Designing an antibody Fv against a DUF924 family protein from Pseudomonadota

Target sequence: ARAQQVVREGLEKGFDRQLPPVRRVFAYLVLEHAEDLPSQERAVACFRDLRDQVGGSVRKPFDDFYDYAERHHAVVARFGRFPHRNAILGRPSSEEETAFLREPGSRF

Starting Fv, with VH and VL each numbered sequentially: VH: EVQLVESGGGLVKPGGSLKLSCAASGFHGNYYMQSWVRQTPEKRLELVAHITYKDDDIYYPDTVKGRFTISRDNAKNTLYLQMSSLKSEDTAMYYCTRSLGPRSPQIYWGQGTTLTVSS VL: DIVMTQSHKFMSTSVGDRVSITCKASQDIFGSIAWYQQRPGQSPKLLIYSGDIVWTGVPDRFTGSGSGTDFTFTISSVQAEDLAVYYCQQPGSDPNTFGGGTKLEIK

In silico complex, binder last:
């Protein structure tokens, strides 16, 4: 929660654009792990922009970061939360979430 | 309960065009990466297109780039593959597949539809 | 493109035998390998992902192992219904690539 607040405030002021690409990844990962759709929308947009700014031989890892951001967005858009966290957080999984957790890749 | 059903295969002459469809049922929304994978007569499996969940980010291998177009209609739960400038090497069984993302294997497969490109 | 090589196109075995099918990647795939079974007349079916994680409902005689570029799929005691073509796949890089398949024949 605190890290997410710091990142959101920094992004509102554009501070992330002053960082090298690798360090920008760490900031955007904080958004990627938030269980709300606005944070997920921002994370996908940030990773897309970062991917589009890098090129040549270093582009592949940033393609991967973007792809993971899309996967995280899909889960929050579908469930409103990350079902793989349910057990650790002591919250019951729905029937649909339980079925999803059996799929390969559901835990990232 | 979930199902993917391909259709639209057939016999086409070289240089021709054909559009494949894939109807999805039983899924809760379109929260998957969707792909077309073909199986040649030699039984080789090849990705021919994929489209990501959110931004419609699309990939084609060089063998089909410029000739094939993947698209989808989320309201109809249907994935499409428009194929043009068809060649004999495009002869294959075409499968519609779903995965959770680029780093995940194809979890769901349809039964396939056959394209034959022959004079 | 990452090339996935299954060196044997055919393997012949008997019910009860242990059989291993190999797959070599042209570069490190960080354990991302998947294995599929395709029985005659059917579409491929996922058996194993992330190298050694067996998909729910898959019989325990099927296992995966390996690391780096060298991967193995093992059937500990072959059954008659295991007649199929087995494919390896790396799903982690575009294009996702499959091995050429290994047809398991039961004597």
């Amino acid at each position: 929660a605190r890290a997410q607040q710091v990142v959101r405030e920094g992004l509102e002021k554009g501070f992330d654009r002053q960082l090298p690409p690798v360090r920008r990844v760490f900031a955007y990962l904080v958004l990627e792990h938030a269980e709300d759709l606005p944070s997920q929308e921002r994370a996908v947009a940030c990773f897309r922009d970062l991917r589009d700014q890098v090129g040549g031989s270093v582009r592949k890892p940033f393609d991967d970061f973007y792809d993971y951001a899309e996967r995280h967005h899909a889960v929050v858009a579908r469930f409103g939360r990350f079902p793989h966290r349910n057990a650790i957080l002591g919250r019951p999984s729905s029937e649909e979430e339980t079925a999803f957790l059996r799929e390969p890749g559901s835990r990232f | 309960e979930v199902q993917l059903v391909e259709s639209g295969g057939g016999l086409v002459k070289p240089g021709g065009s054909l559009k494949l469809s894939c109807a999805a049922s039983g899924f809760h929304g379109n929260y998957y990466m969707q792909s077309w994978v073909r199986q040649t007569p030699e039984k080789r499996l090849e990705l021919v297109a994929h489209i990501t969940y959110k931004d419609d980010d699309i990939y084609y291998p060089d063998t089909v780039k410029g000739r094939f177009t993947i698209s989808r209609d989320n309201a109809k739960n249907t994935l499409y593959l428009q194929m043009s400038s068809l060649k004999s090497e495009d002869t294959a069984m075409y499968y519609c597949t779903r995965s959770l993302g680029p780093r995940s294997p194809q979890i769901y497969w349809g039964q396939g539809t056959t394209l034959t490109v022959s004079s | 493109d990452i090339v996935m090589t299954q060196s044997h196109k055919f393997m012949s075995t008997s019910v009860g035998d242990r059989v291993s099918i190999t797959c070599k990647a042209s570069q490190d795939i960080f354990g991302s390998i998947a294995w599929y079974q395709q029985r005659p007349g059917q579409s491929p079916k996922l058996l194993i992902y992330s190298g050694d994680i067996v998909w729910t409902g898959v019989p325990d005689r099927f296992t995966g192992s390996g690391s780096g570029t060298d991967f193995t799929f093992t059937i500990s005691s072959v059954q008659a219904e295991d007649l199929a073509v087995y494919y390896c796949q790396q799903p982690g890089s575009d294009p996702n690539t499959f091995g050429g398949g290994t047809k398991l024949e039961i004597k």

All structures and binding outcomes here are computed predictions, and none has been checked by experiment.

1. Q: VH Pro102, in CDR-H3, rests against Asp67 and Arg71 on a target helix. What does Pro102Asn do? A: The variant is a better predicted binder than the starting design and becomes the incumbent. Asn102 stays against target Asp67 and adds a hydrogen bond involving the backbone. Proline has no amide hydrogen to donate, so replacing it probably suits this acidic neighbor.

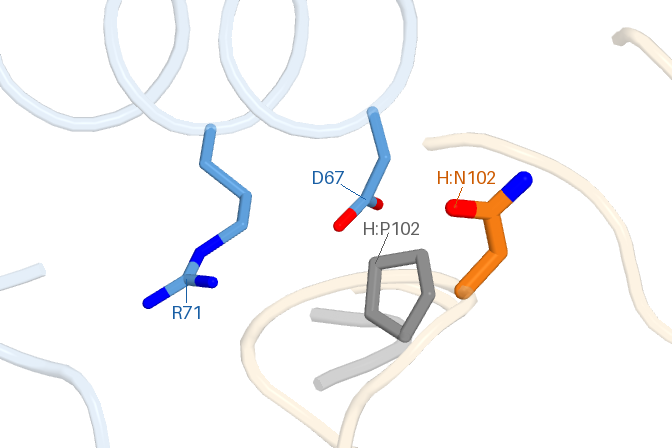
VH Pro102Asn beside target Asp67 and Arg71, with the old side chain gray, the new one orange and target residues blue. The close-ups each come from a single predicted structure, whose polar contacts are dashed; only those that persist from model to model count as bonds in the text.

2. Q: VH Asp55, in CDR-H2, forms a salt bridge with target Arg48 and hydrogen bonds to Tyr66, but lies near the like charge of target Glu70. How does the charge reversal Asp55Lys fare? A: It ranks worse. Lys55 finds no lasting partner, and VH Tyr53 and Lys54 lose their backbone hydrogen bonds with target Glu70. Although VH Asp56 takes over the salt bridge, the original pairing seems worth more than relief from the nearby repulsion.

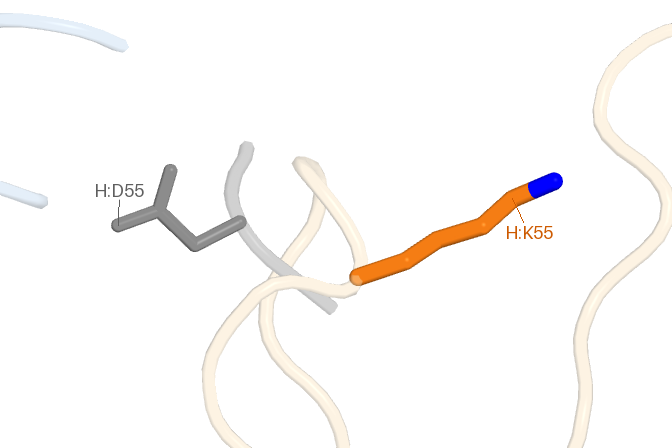
VH Asp55Lys, with the earlier binder laid onto the new pose and no target residue near enough to draw.

3. Q: VH Ile107, in CDR-H3, lies against Pro104 in a target loop. Does Ile107Leu make a difference? A: The mutation is predicted to be tolerated, ranking about level with the incumbent, which stays. Leu107 touches target Glu103 as well as Pro104, while VH Leu100 slips off target Phe100. Either aliphatic isomer apparently serves here.

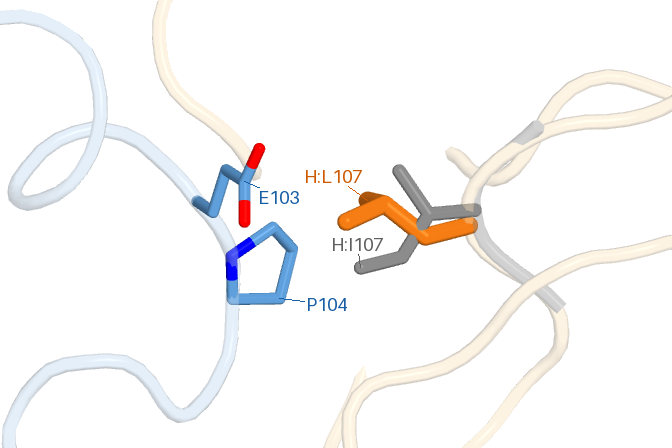
VH Ile107Leu with target Glu103 and Pro104.

4. Q: VH Thr52, in CDR-H2, sits against target Glu70. What follows from the larger side chain of Thr52Tyr? A: This variant is inferior by the score. The ring reaches target Tyr66, Asp67 and Glu70, but VH Tyr32 loses its hydrogen bond to target Arg78, and VH Asp55 no longer nestles against target Arg48. The added bulk may gain local contact by unsettling interactions elsewhere.

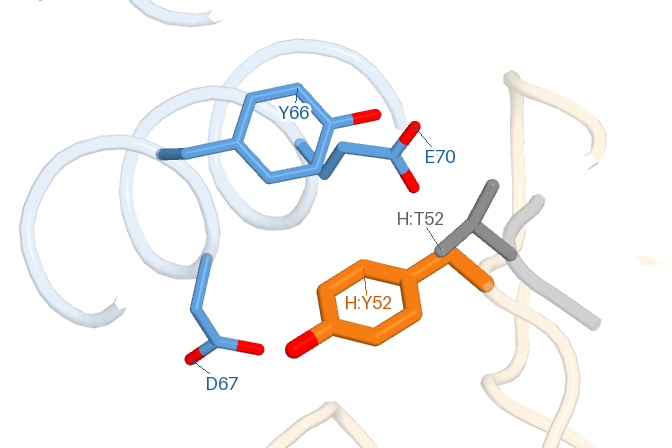
VH Thr52Tyr with target Tyr66, Asp67 and Glu70.

5. Q: VH Tyr32, in CDR-H1, hydrogen bonds to target Arg78 and Glu103 and leans on the latter. What happens when Tyr32Phe removes its hydroxyl? A: The design is predicted to bind worse. Phe32 keeps no stable contact, and VH Leu100, VH Tyr108 and VL Leu46 each lose some packing against the target loop. The hydroxyl probably secures the ring between its charged partners and helps seat that loop.

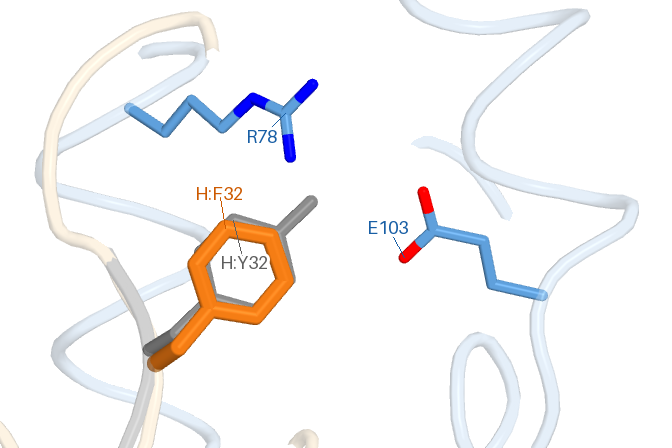
VH Tyr32Phe with target Arg78 and Glu103.

6. Q: VH Pro105, in CDR-H3, has no consistent contact with the target in the incumbent. What comes of Pro105Phe? A: It is predicted to be advantageous, and this variant becomes the incumbent. Phe105 settles against target Pro104, while VH Arg103 gains contact with target Asp63 and a backbone hydrogen bond with target Arg71. Aromatic rings pack well on proline, which may explain the gain, though freeing the CDR-H3 backbone could also contribute.

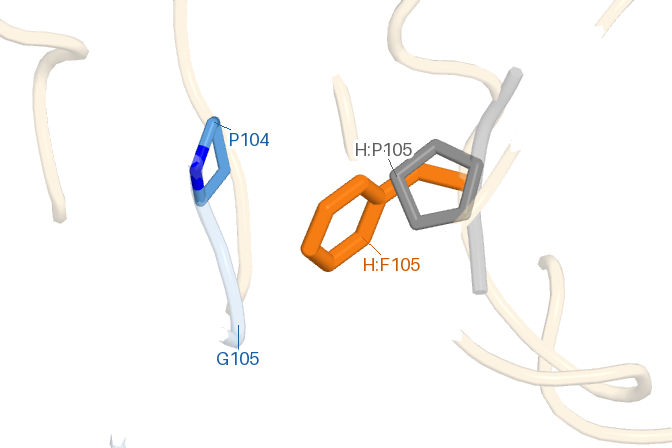
VH Pro105Phe with target Pro104 and Gly105.

7. Q: VH Arg103, in CDR-H3, forms salt bridges with target Asp63 and Asp64, touches Asp67 and has that backbone bond with Arg71, but sits near the positive target Lys60. How does Arg103Ala compare? A: It ranks far worse, and the complex can no longer be modeled with confidence. New contacts therefore cannot be read, but losing a long cationic side chain beside an acidic patch is a plausible cause.

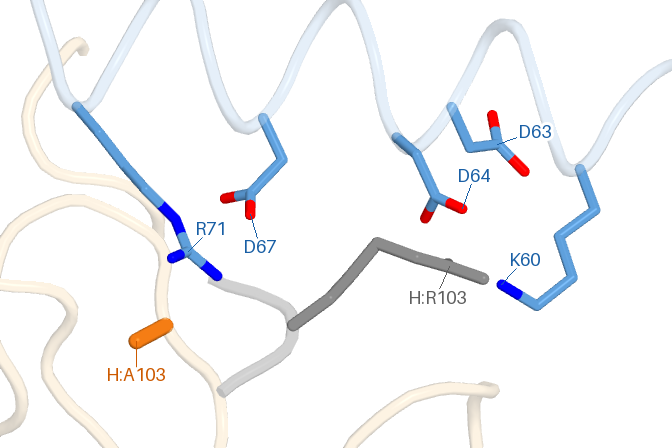
VH Arg103Ala, overlaid on the earlier pose, with target Lys60, Asp63, Asp64, Asp67 and Arg71.

8. Q: VH Ser104 only grazes target Arg71, while VH Arg103 engages the acidic patch. What if Ser104Pro accompanies Arg103Ala? A: The pair is predicted to be severely damaging, with no reliable binding geometry. Proline does not compensate for the missing arginine. Since Arg103Ala alone is already so costly, little can be learned about the proline itself.

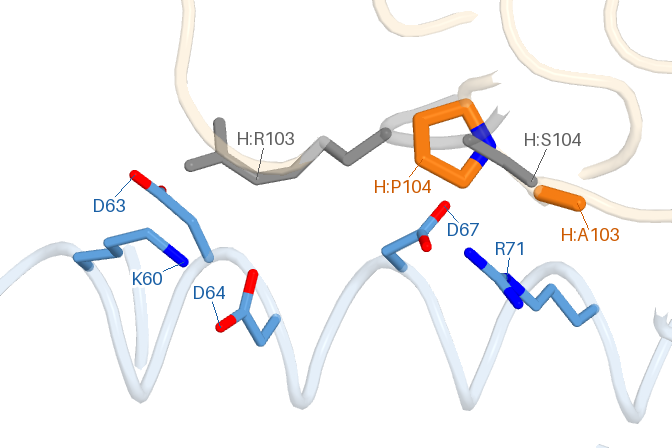
VH Arg103Ala and Ser104Pro, overlaid on the earlier pose, with target Lys60, Asp63, Asp64, Asp67 and Arg71.

9. Q: VH Gly101, in CDR-H3, just brushes target Asp67 and Arg71. What is the effect of adding a side chain with Gly101Gln? A: The variant is a much poorer predicted binder, and its placement on the target is uncertain. Glycine may matter because it leaves room beside the helix, or because it permits a backbone shape that glutamine adopts less easily.

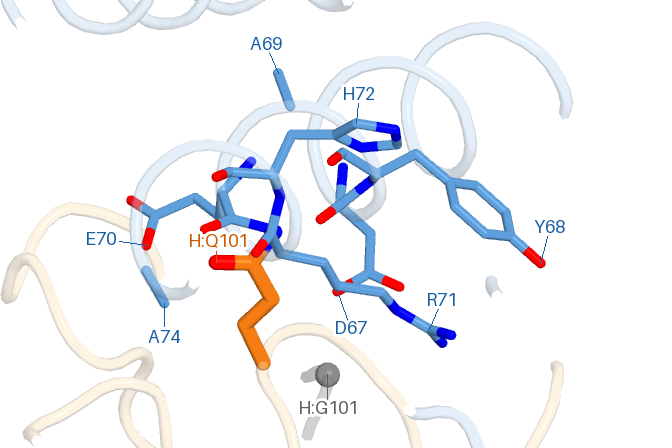
VH Gly101Gln, overlaid on the earlier pose, with the target stretch from Asp67 to His72, and Ala74.

10. Q: VL Trp55, in CDR-L2, covers target Pro104 and hydrogen bonds to the backbone of target Arg102, while VH Arg103 pairs with target Asp63 and Asp64. How do VH Arg103Gly and VL Trp55Ala fare together? A: They rank worse. Gly103 has no persistent contact and Ala55 scarcely reaches target Pro104, although VL Tyr49 and Thr56 pick up hydrogen bonds to the target backbone. Either truncation could be responsible. The contacts do not explain why this pair costs less than VH Arg103Ala alone.

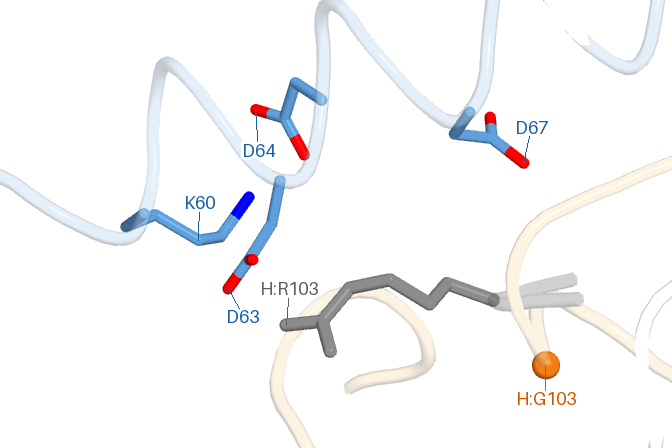
VH Arg103Gly with target Lys60, Asp63, Asp64 and Asp67.

11. Q: VH Ile107 and VL Trp55 both rest on target Pro104, and the tryptophan also bonds to the backbone of target Arg102. What results from VH Ile107Tyr with VL Trp55Lys? A: Predicted binding is far worse, and no trustworthy pose emerges. Tyrosine may crowd the proline, while lysine gives up a broad ring and brings positive charge toward target Arg102. Their separate effects are unknown.

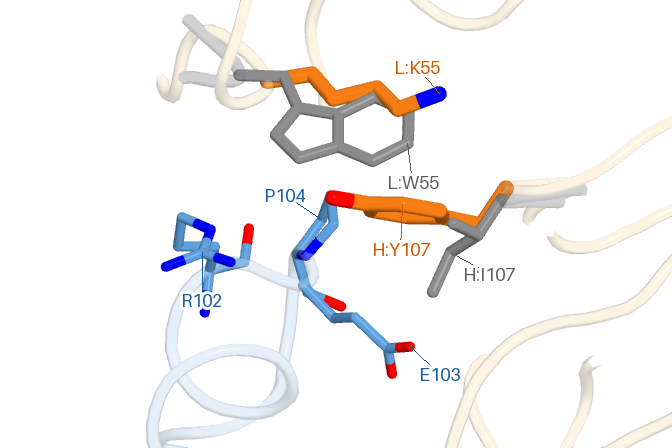
VH Ile107Tyr and VL Trp55Lys, overlaid on the earlier pose, with target Arg102, Glu103 and Pro104.

12. Q: VH Leu100, in CDR-H3, is tucked against target Phe100, Gly105 and Ser106. Where does Leu100Arg rank? A: It is far inferior by the score, and the model cannot place the binder confidently. This uncharged cluster seems fitted to the shape of leucine, and a longer, charged side chain would probably be hard to bury there.

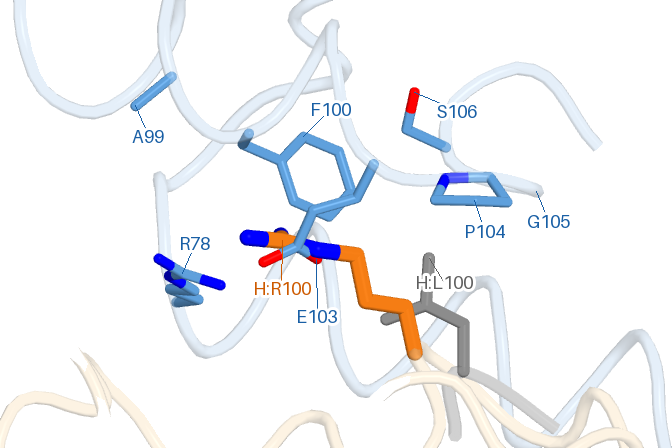
VH Leu100Arg, overlaid on the earlier pose, with target Arg78, Ala99, Phe100 and the loop from Glu103 to Ser106.

13. Q: VH Tyr108, at the end of CDR-H3, lies against target Glu103 and hydrogen bonds to it. What does the aromatic exchange Tyr108Trp bring? A: It is predicted to be highly damaging and leaves the docking unresolved. Tryptophan is larger and holds its hydrogen bond donor in a different place, so it likely cannot reproduce the fit of tyrosine to the glutamate.

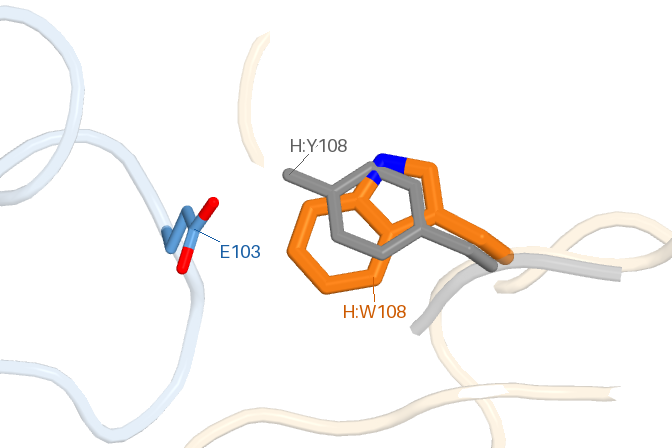
VH Tyr108Trp, overlaid on the earlier pose, with target Glu103.

14. Q: VH Met33, in CDR-H1, makes no regular contact, and VL Gly92, in CDR-L3, has a backbone hydrogen bond with target Lys60. How does VH Met33Phe with VL Gly92Asp perform? A: The variant is superior by the score, and both mutations pass into the new incumbent. Phe33 lies against target Glu70 and Arg71, and Asp92 keeps the backbone bond. VH Leu100 gains contacts with target Arg71 and Glu103, although VH Arg103 loses its salt bridge to target Asp63. The ring may fill a gap along the helix, and the aspartate may suit the nearby lysine, but neither is tested alone.

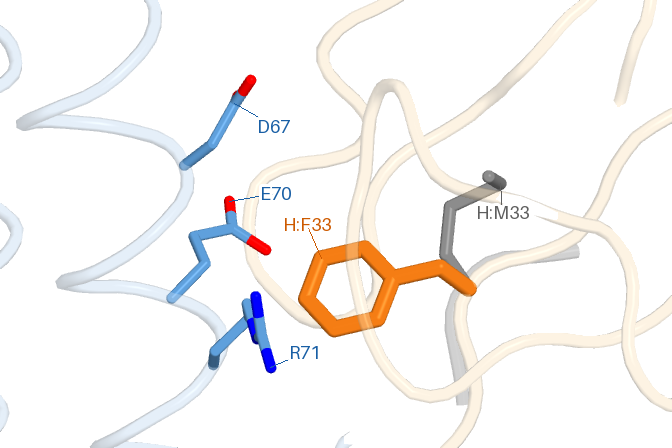
VH Met33Phe with target Asp67, Glu70 and Arg71.

15. Q: VH Leu100 now touches target Phe100, Glu103, Gly105 and Ser106, with a backbone bond to Arg71, while the framework residue VL Tyr49 rests on target Pro104. What about VH Leu100Ile with VL Tyr49Trp? A: The combination is a poorer predicted binder. Trp49 still meets target Pro104, but Ile100 touches only target Arg71. Branching closer to the backbone may spoil the fit that leucine achieves, though the tryptophan could share the cost.

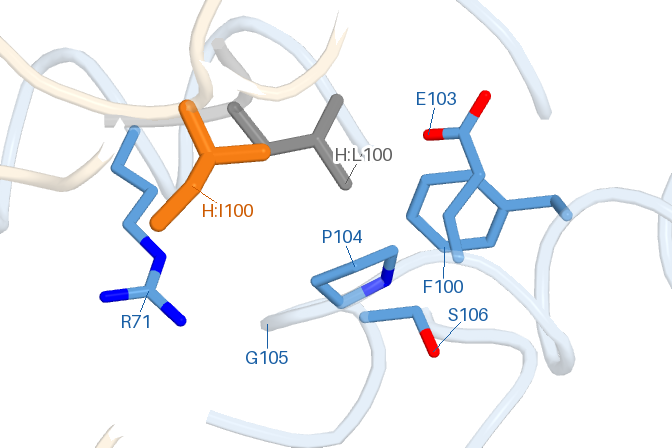
VH Leu100Ile with target Arg71, Phe100 and the loop from Glu103 to Ser106.

16. Q: VH Tyr53, in CDR-H2, packs against target His73 and Ala74 and hydrogen bonds with His73 and, through backbone, Glu70. VH Arg103 now forms a salt bridge with target Asp67. How do Tyr53Phe and Arg103Lys fare together? A: Predicted binding is essentially unchanged, so the incumbent is retained. Phe53 gives up the hydrogen bonds but extends its packing to target Ala77. Lys103 lies along target Asp63 and Asp67, with backbone bonds to Asp67 and Arg71. Preserving a ring and a positive charge may suffice, although opposing effects could be canceling.

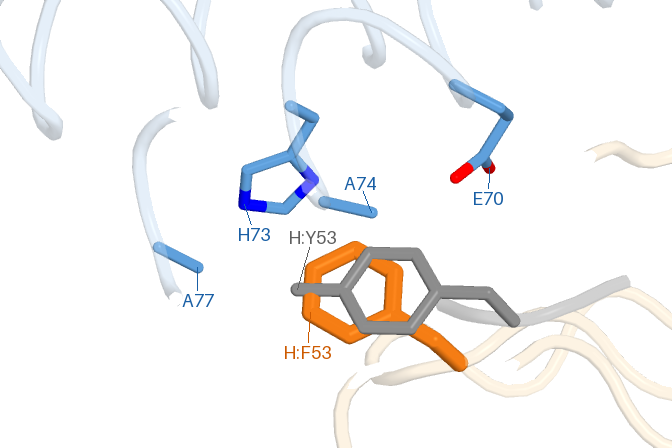
VH Tyr53Phe with target Glu70, His73, Ala74 and Ala77.

17. Q: In the incumbent carrying VH Phe33 and VL Asp92, VH Gly101 makes only glancing contact with target Arg71. What does Gly101Gln do in this setting? A: It ranks worse, though less severely than before. Gln101 lies against target Arg71 and hydrogen bonds to it, but VH Thr52 and Tyr53 lose their hydrogen bonds with target Glu70. Making room for the side chain probably shifts CDR-H2, outweighing the new bond.

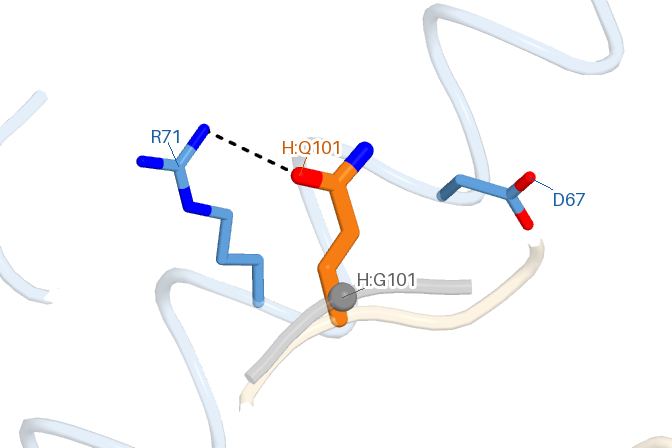
VH Gly101Gln with target Asp67 and Arg71.

The best design overall is variant 14, which carries VH Met33Phe, Pro102Asn and Pro105Phe together with VL Gly92Asp. It is predicted to bind far better than the starting Fv, and its interface is modeled with confidence.

Final sequence: VH: EVQLVESGGGLVKPGGSLKLSCAASGFHGNYYFQSWVRQTPEKRLELVAHITYKDDDIYYPDTVKGRFTISRDNAKNTLYLQMSSLKSEDTAMYYCTRSLGNRSFQIYWGQGTTLTVSS VL: DIVMTQSHKFMSTSVGDRVSITCKASQDIFGSIAWYQQRPGQSPKLLIYSGDIVWTGVPDRFTGSGSGTDFTFTISSVQAEDLAVYYCQQPDSDPNTFGGGTKLEIK

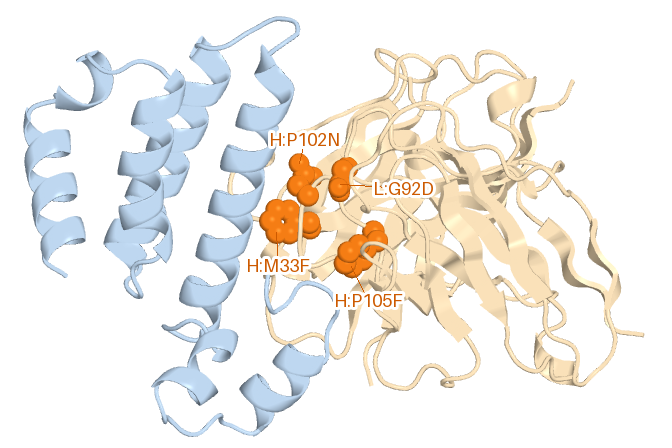
The final complex, with the target pale blue, the binder pale orange and the side chains that differ from the start shown as orange spheres.

What does this target want from a binder? Along its helical face, the predictions favor matched charges: VH Asp55 for target Arg48, and a long cation at VH 103, arginine or perhaps lysine, for the aspartates around target Asp67. The salt bridges from VH Lys54 to target Glu41 and from VH Asp57 to target Arg51 also feature in the final model, though neither residue is mutated. Asparagine is preferred to proline at VH 102, a small residue at VH 52, and glycine at VH 101. A ring at VH 53 covers target His73 and Ala74, while VH Phe33 and VL Asp92 are supported only as a pair.

At the target loop from Glu103 to Ser106, the predictions favor close-fitting shapes. Tyrosines at VH 32 and 108 hydrogen bond to target Glu103, and leucine at VH 100 fits beside target Phe100. Target Pro104 is best surrounded by nonpolar surfaces, supplied by VH Phe105, isoleucine or leucine at VH 107, and VL Tyr49 and Trp55. The changes to avoid, on these predictions, are reversing the charge at VH 55, truncating VH Arg103, putting a charge at VH 100, replacing the tyrosines at VH 32 and 108 with other aromatics, and adding bulk at VH 52 or 101, where new contacts come with the loss of existing hydrogen bonds.